Q: How does a nanobody grip a site made largely of β-strands, where backbone groups need hydrogen-bond partners and oily side chains lie among charged ones? The target is holo-[acyl-carrier-protein] synthase from Alphaproteobacteria.

Target sequence: MIIGIGTDICEINRIQPGEGFANKILSESEQEVLKAKKNKQVYLAKRFAAKEAISKAFGCGIGSKLSFKDISILNNEAGAPYVEISETAKSKLVDFSSIHISISDEKNYAIAYVIVEKI

Starting nanobody: QVQLVESGGGLVQAGGSLRLSCAASGFLDGILDMAWYRQAPGKEREWVAAISGRTGHTRYADSVKGRFTISRDNAKNTVYLQMNSLKPEDTAVYYCNVWIQVDKSLQELYWGQGTQVTVSA

A model of the two together, with the target as the first chain:
């Protein structure tokens, strides 16, 4: 059963590529990935849109139950994105069974679409 | 299509030890994380320990750090929780779970049915 849906669209040019914004929205693991990225602004925009979409799908938004740093979006060996949520945040969120996530970008925008299910 | 079976619970005196096992079966490709949780009567379920399926990194809740050790045997698809210096406050049903990438865009969380641990004063 779908318990939440979230989407977010982010204009890439509005993302500040500096360390301050990256420290605010990226986990430590994601900040390590960022170091190797050629286009840091696109990476940040995709993570920002994805984390906003995740928070909307859980029905809580970014805040005390779920912060930006509680969420890591990393890639497996095949290149597919996966979501890690901190154990502390998992204890505060509604019960869930699965997360669907798709992230895409175009010239000027990044978009994320998230479905959360409970079976 | 993933099943998790916990075992190794029981009754033990304070200061004693137990070793919990969580045997996983089914389609186990793409394991991202494996964890132990516990739930005492009348309380919310709380996280205890986790081990990364990718890197083997271990993490612990503050209340168990230094006393509990999580480990795994990939050949047997089994996760262990070694619990030492047990306290009455550790009394709970212990659950394992597995976080799995099952498709390019889909991750799923599977839970076991739990095993009872009782620590007498």
């Amino acid at each position: 059963m779908i318990i939440g849906i979230g989407t977010d669209i982010c204009e890439i040019n509005r993302i500040q590529p500096g360390e301050g914004f990256a420290n605010k929205i990226l986990s430590e693991s994601e900040q390590e990935v960022l170091k190797a990225k050629k286009n840091k602004q696109v990476y940040l925009a995709k993570r920002f849109a994805a984390k906003e979409a995740i928070s909307k799908a859980f029905g809580c938004g970014i805040g005390s139950k779920l912060s930006f740093k509680d969420i890591s979006i990393l890639n497996n060996e095949a290149g597919a994105p996966y979501v890690e949520i901190s154990e502390t945040a998992k204890s505060k969120l509604v019960d869930f069974s699965s997360i669907h996530i798709s992230i895409s970008d175009e010239k000027n925008y990044a978009i994320a679409y998230v479905i959360v299910e409970k079976i | 299509q993933v099943q998790l079976v916990e075992s190794g619970g029981g009754l033990v005196q304070a200061g004693g030890s137990l070793r919990l096992s969580c045997a996983a079966s089914g389609f186990l490709d793409g394991i991202l994380d494996m964890a132990w949780y516990r739930q005492a009567p009348g309380k919310e379920r709380e996280w205890v320990a986790a081990i990364s399926g990718r890197t083997g990194h271990t993490r612990y809740a503050d209340s168990v750090k230094g006393r509990f050790t999580i480990s795994r045997d990939n050949a047997k698809n089994t996760v262990y929780l070694q619990m030492n210096s047990l306290k009455p406050e550790d009394t709970a049903v212990y659950y394992c779970n597995v976080w799995i990438q099952v498709d390019k865009s889909l991750q799923e969380l599977y839970w076991g049915q739990g095993t009872q641990v009782t620590v007498s004063a």

A: Its CDR3 loop pairs with target residues Ser97 to Ile101, while other parts meet the target's Tyr82 and Glu87. Numbering is sequential along each chain, not by an antibody scheme. All structures and outcomes here are computed, not measured.

Q: The binder's Leu109, in CDR3, pairs backbones with target Ser97. Does L109F tend to improve or spoil binding?

A: It is predicted to spoil it badly. No reliable pose emerges, so contacts cannot show why.

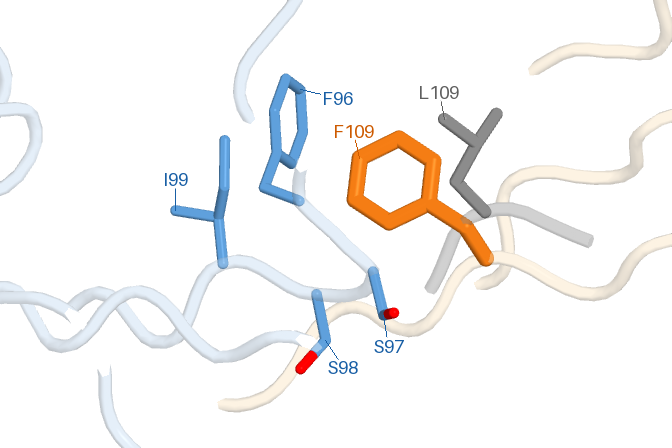
L109F beside target Phe96 and Ser97, with the old side chain gray, the new one orange and target residues blue. Dashes in these pictures mark polar contacts in a single prediction; a bond that most other predictions lack is treated as absent in the text.

Q: Next come R54K, W99L and L109Q together. Binder Arg54, in CDR2, hydrogen-bonds to and rests on target Tyr82. Binder Trp99, in CDR3, bonds to the backbone of target Val83 and covers Phe96 and Ile99. What is the impact?

A: Predicted binding strength decreases sharply, and the pose is uncertain. Leucine lacks tryptophan's broad ring and its NH donor, which may matter, but no substitution is isolated.

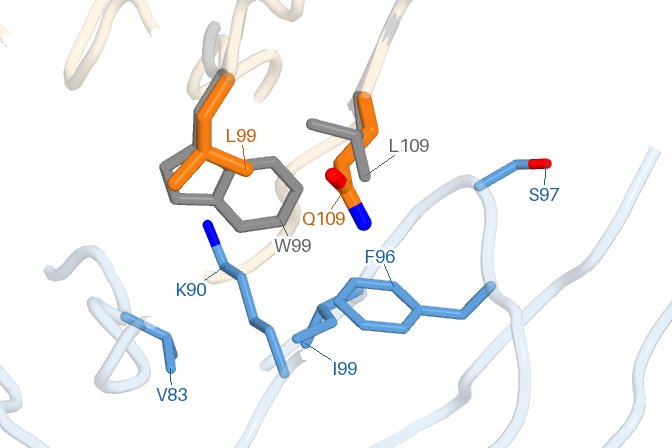
W99L and L109Q, laid onto the earlier pose, near target Val83, Phe96 and Ser97.

Q: Binder Arg59, in CDR2, forms a salt bridge with target Glu87. Is R59K bad news?

A: Yes, modelled binding suffers, with no dependable pose. Lysine keeps the charge, so arginine's reach and forked head may be what counts.

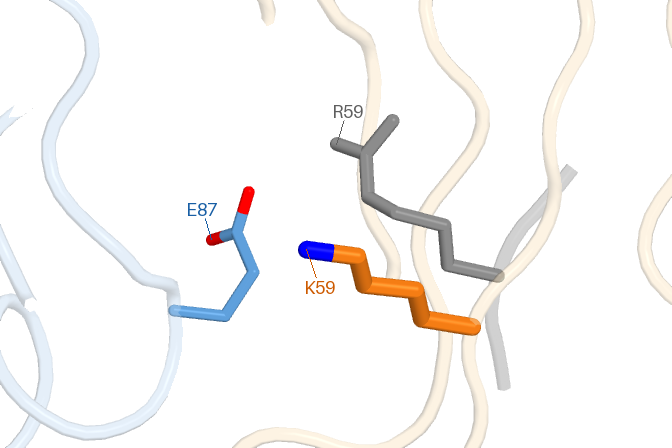
R59K beside target Glu87.

Q: Binder Leu32, in CDR1, lies against target Tyr82, as Arg54 does. Do L32I and R54K together help or hurt?

A: They are predicted to hurt, and the placement is unresolved. Both could disturb the fit around Tyr82, though their shares are unknown.

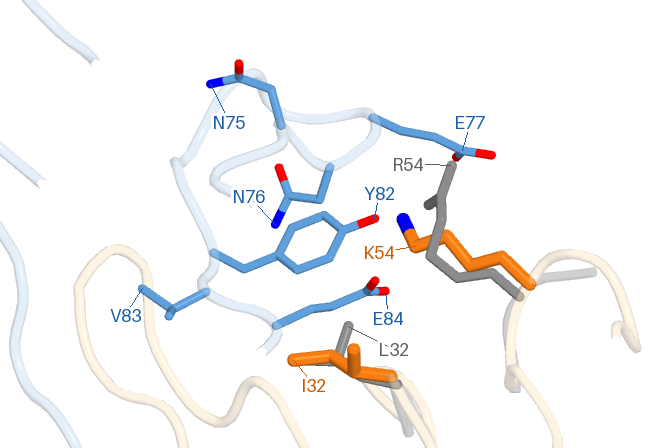
R54K and L32I near target Tyr82 and Glu84.

Q: Binder Gln101, in CDR3, hydrogen-bonds to the backbone of target Pro81. What does Q101F do?

A: Computed binding strength falls steeply, without a trustworthy pose. Phenylalanine's side chain cannot make that bond, a plausible cause.

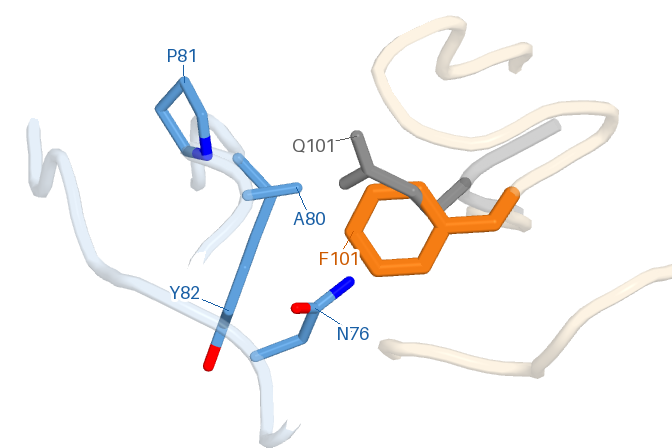
Q101F near target Pro81 and Tyr82.

Q: In CDR3, Ser105 pairs backbones with target Ile101, and Leu106 leans on target His100. Is S105H with L106R bad news?

A: No, predicted binding rises, and this candidate becomes the current lead. His105 keeps the pairing and adds a hydrogen bond to Ile101's backbone, Arg106 still leans on His100, and binder Ala50 meets target Glu87. The added bond may help, but neither substitution is tested alone.

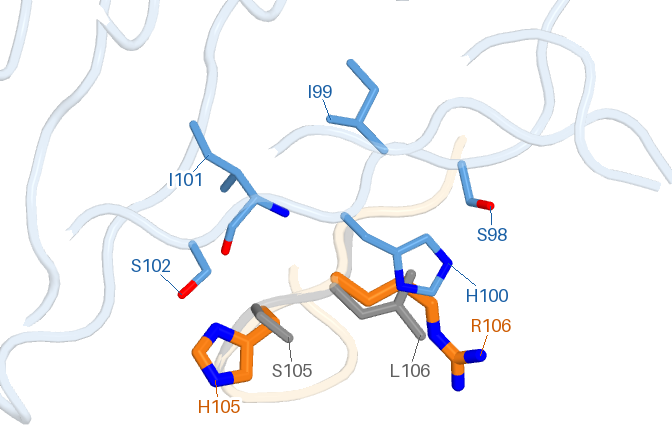
S105H and L106R beside target His100 and Ile101.

Q: Binder Asp33, in CDR1, sits near the like charge of target Glu87. Does combining D33S, W99L and R106N, which also changes the contacts with target Phe96 and His100, improve binding or spoil it?

A: It is expected to spoil it severely, with no credible pose. W99L again accompanies a large loss, which is suggestive but not proof.

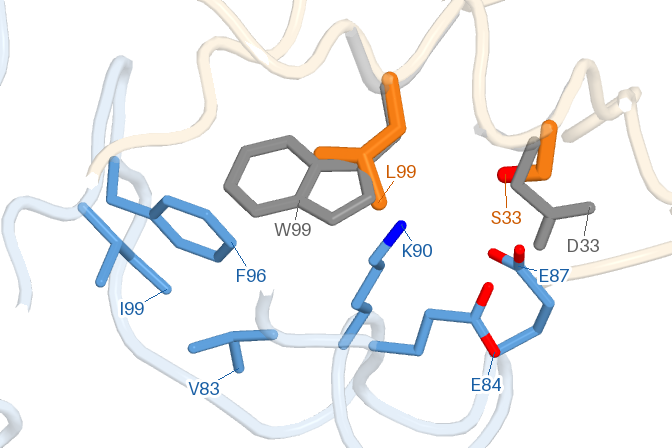
W99L and D33S, laid onto the earlier pose, near target Glu87, Phe96 and Ile99.

Q: Binder Lys104, in CDR3, rests on target Ala80. What is the impact of K104P?

A: Predicted binding strength is essentially unaffected, so the current lead stays. Proline only grazes Ala80 and Pro81, suggesting that the lysine's contact adds little.

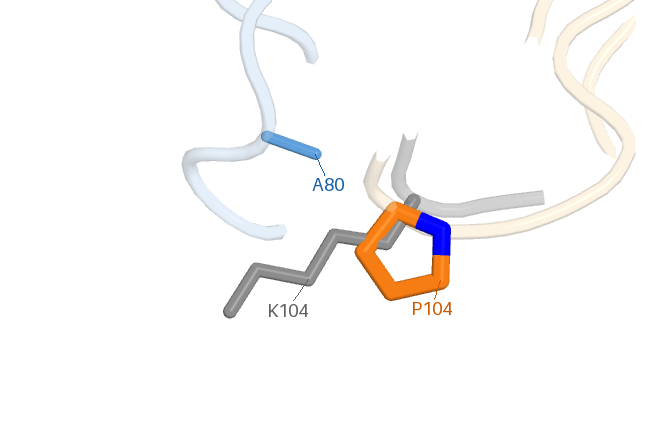
K104P beside target Ala80.

Q: Binder Leu109 here both pairs with and touches target Ser97. Is L109W bad news?

A: No, it is neutral in the model and is not kept. Tryptophan retains the pairing and spreads over target Lys90, Phe96 and Ser97, while binder Ala50 leaves Glu87. Bulk alone therefore seems unlikely to explain the L109F result, although the lead has changed since.

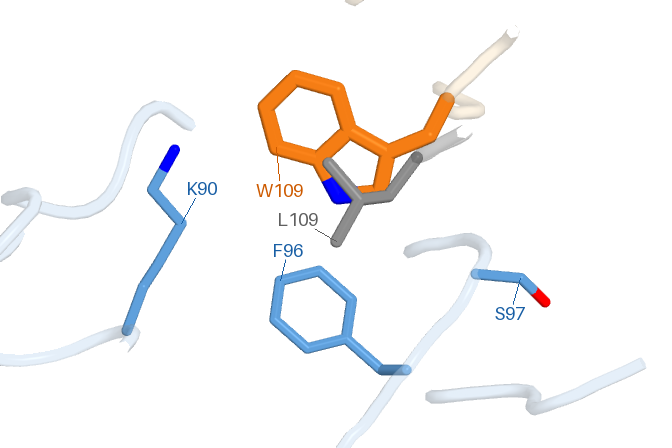
L109W beside target Lys90, Phe96 and Ser97.

Q: Binder Arg106 lies on target His100. Does R106T tend to help or harm?

A: It is predicted to help, giving a new current lead. Threonine keeps that contact and adds a hydrogen bond to His100, though binder Ala50 loses touch with Glu87. A short, β-branched residue with a hydroxyl probably suits both the strand and the histidine.

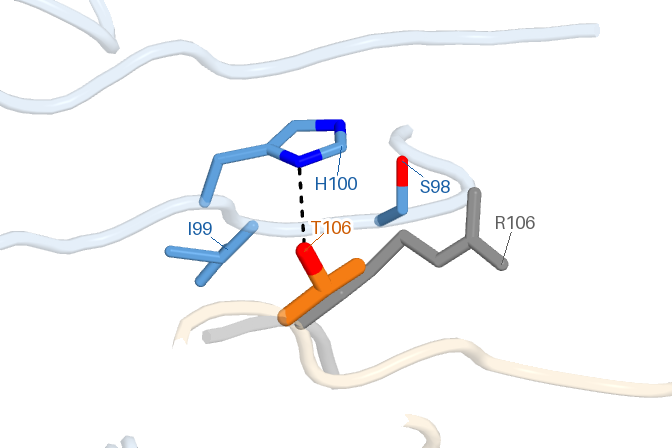
R106T beside target His100.

Q: Binder Glu108, in CDR3, sits against target Ser98. What is the effect of E108R?

A: Computed binding strength increases greatly, and this becomes the current lead. Arginine still touches Ser98, as binder Trp99 now does. No salt bridge appears, so the contacts hardly explain the gain. A better charge balance is one possibility.

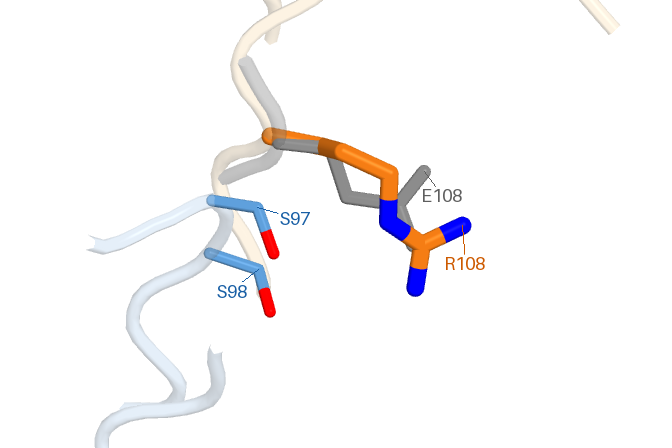
E108R beside target Ser97 and Ser98.

Q: Binder Gln107, in CDR3, bonds to the backbones of target Pro81 and Val83, touches Tyr82 and pairs with Ile99. Is Q107L bad news?

A: Yes, predicted binding suffers heavily. The pose shifts, leucine finds no stable contact, and binder Gln101 loses its bond to Pro81. In this background, the glutamine's amide seems to hold the loop in place.

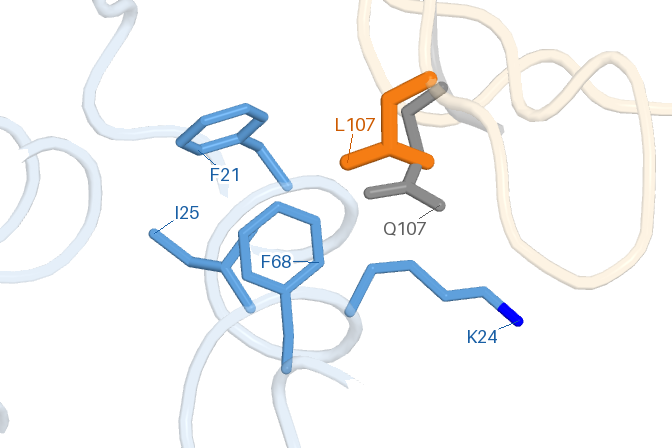
Q107L, with the old binder laid onto the new pose, near target Phe21, Lys24, Ile25 and Phe68.

Q: Binder Asp33 is near target Glu87, Ile100 in CDR3 has no lasting contact, and Lys104 skims target Ala80 and Pro81. Do D33T, I100Q and K104P together improve or spoil binding?

A: They are predicted to spoil it badly. The new residues make faint contact at most. The binder's Tyr37 and Ala50 gain contacts with Glu87, but Gln107 loses its bond to Pro81, and Trp99 and Leu109 lose packing on target Ser98 and Ser97. CDR3 may be seated less well, with no single substitution clearly responsible.

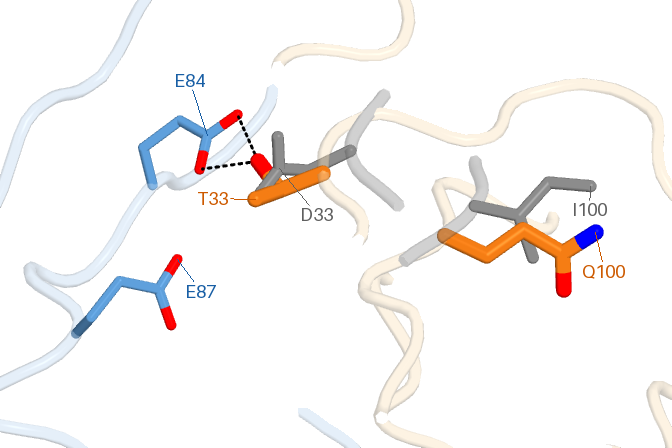
D33T and I100Q, with target Glu84 and Glu87.

Q: Binder Leu32 rests on target Tyr82. What is the impact of L32N?

A: Modelled binding strength decreases. Asparagine still touches Tyr82, but the binder's Arg54 and Gln107 lose their bonds to Tyr82 and Pro81. Binder Arg59 regains its salt bridge and Gln107 meets Val83, apparently without compensating. A polar amide may suit the ring less well.

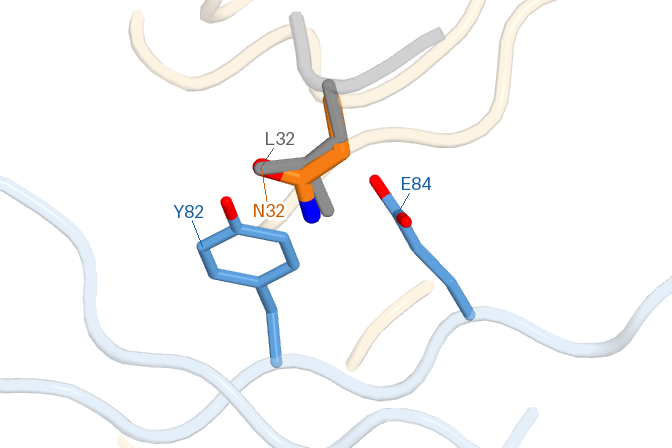
L32N beside target Tyr82 and Glu84.

Q: At that same contact with Tyr82, is L32I alone bad news?

A: Yes, predicted binding drops, although isoleucine touches both Tyr82 and target Glu84. Leucine's shape seems to matter as well as its oiliness.

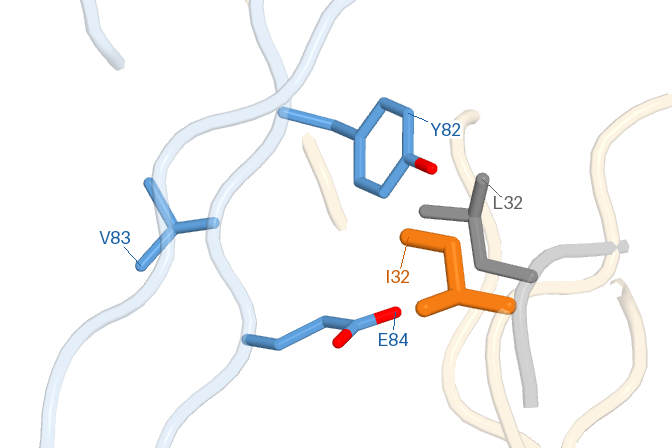
L32I beside target Tyr82 and Glu84.

Q: Binder Asp33 still faces the negative charge of target Glu87. Does D33T alone help or hurt?

A: It seems to do neither in the predictions, and is not kept. Threonine removes the like charge and hydrogen-bonds to target Glu84, so that repulsion may cost little.

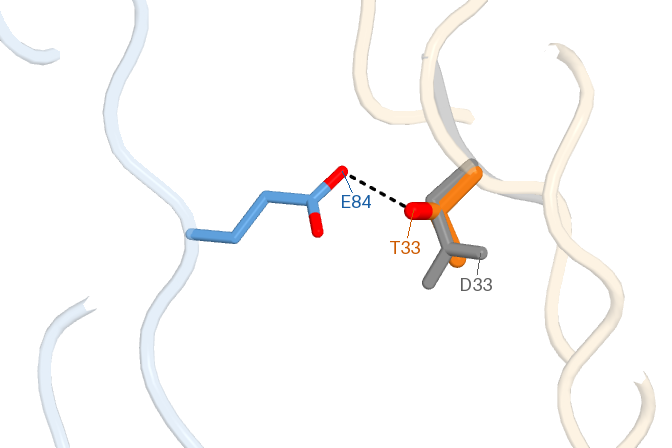
D33T beside target Glu84.

Q: Binder Leu28, in CDR1, and Ile100 make no steady contact, while Gln107 bonds to the backbones of target Pro81, Val83 and Ile99. What do L28V, I100Q and Q107L do together?

A: Predicted binding strength increases, and this candidate becomes the current lead. Leu107 keeps the backbone pairing and nestles against target Val83 and Ile99. The binder's Arg45 gains a salt bridge with target Asp95, Tyr37 reaches Ser91 and Leu32 reaches Glu84, while Gln101's bond to Pro81 and the packing on Ser98 disappear. Val28 and Gln100 stay clear of the target. Since Q107L alone fares so poorly, one or both may shape the loops to let leucine fit.

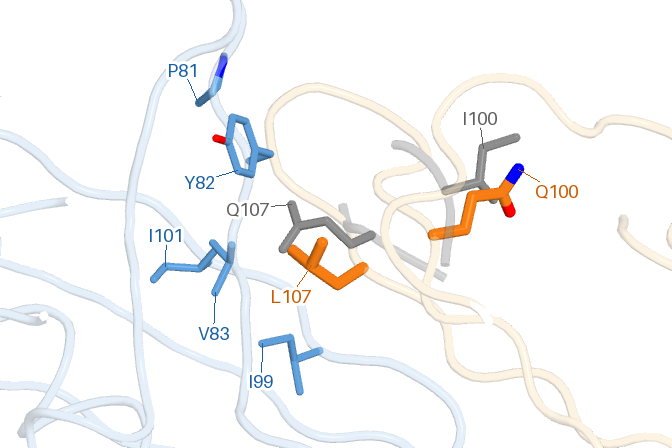
Q107L and I100Q, with target Val83 and Ile99.

Q: Binder Thr106 hydrogen-bonds to target His100, Arg108 brushes Ser97 and Ser98, and Leu109 touches Phe96 and pairs with Ser97. Are T106V, R108G and L109N together bad news?

A: Yes, computed binding suffers greatly. Valine touches His100 without the hydrogen bond, and glycine makes little contact. Asparagine keeps leucine's contacts and adds a bond to Phe96's backbone, but binder Leu32 leaves Tyr82 and Glu84. The lost hydroxyl, lost charge and floppier strand could each contribute.

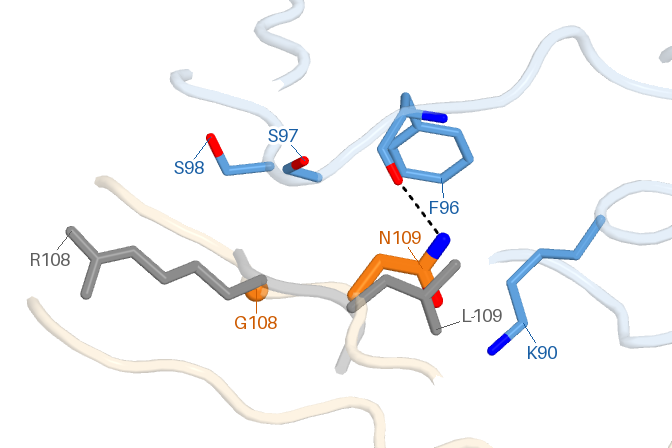
L109N and R108G near target Phe96, Ser97 and Ser98.

Q: Which design is best overall?

A: The one carrying L28V, I100Q, S105H, L106T, Q107L and E108R. It is predicted to bind far better than the start, with a confidently modelled interface.

Final nanobody: QVQLVESGGGLVQAGGSLRLSCAASGFVDGILDMAWYRQAPGKEREWVAAISGRTGHTRYADSVKGRFTISRDNAKNTVYLQMNSLKPEDTAVYYCNVWQQVDKHTLRLYWGQGTQVTVSA

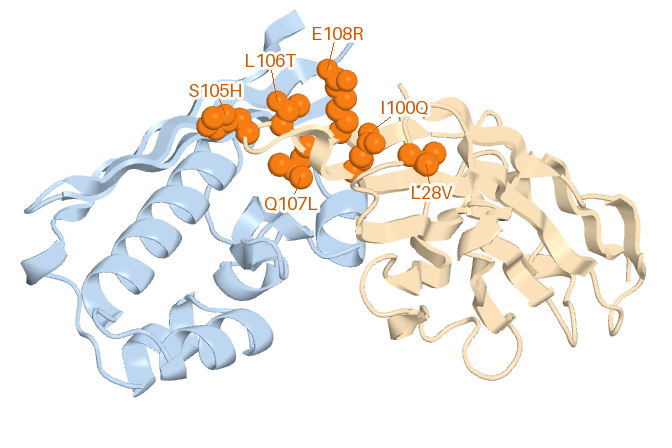
The final complex, with the target pale blue, the binder pale orange and side chains that differ from the start as orange spheres.

Q: What does this target want from a binder?

A: The predictions favor a CDR3 strand whose residues 105, 107 and 109 pair with target Ile101, Ile99 and Ser97. Along it, they favor histidine at 105, a small hydrogen-bonding residue at 106 facing His100, and arginine over glutamate at 108. Leucine at 107 suits the oily Val83 and Ile99, but only with its companion substitutions.

The best model also keeps binder Trp99 over target Phe96 and Ile99, polar Gln101 at Val83's backbone, and Leu32 and Arg54 on Tyr82. Binder Arg59 and Arg45 answer the target's acidic Glu87 and Asp95.

The predictions disfavor phenylalanine at 101, lysine at 59, isoleucine or asparagine at 32, and the combinations that replace Trp99 or Arg54. Extra contacts at 33 or 109 bring no predicted gain by themselves.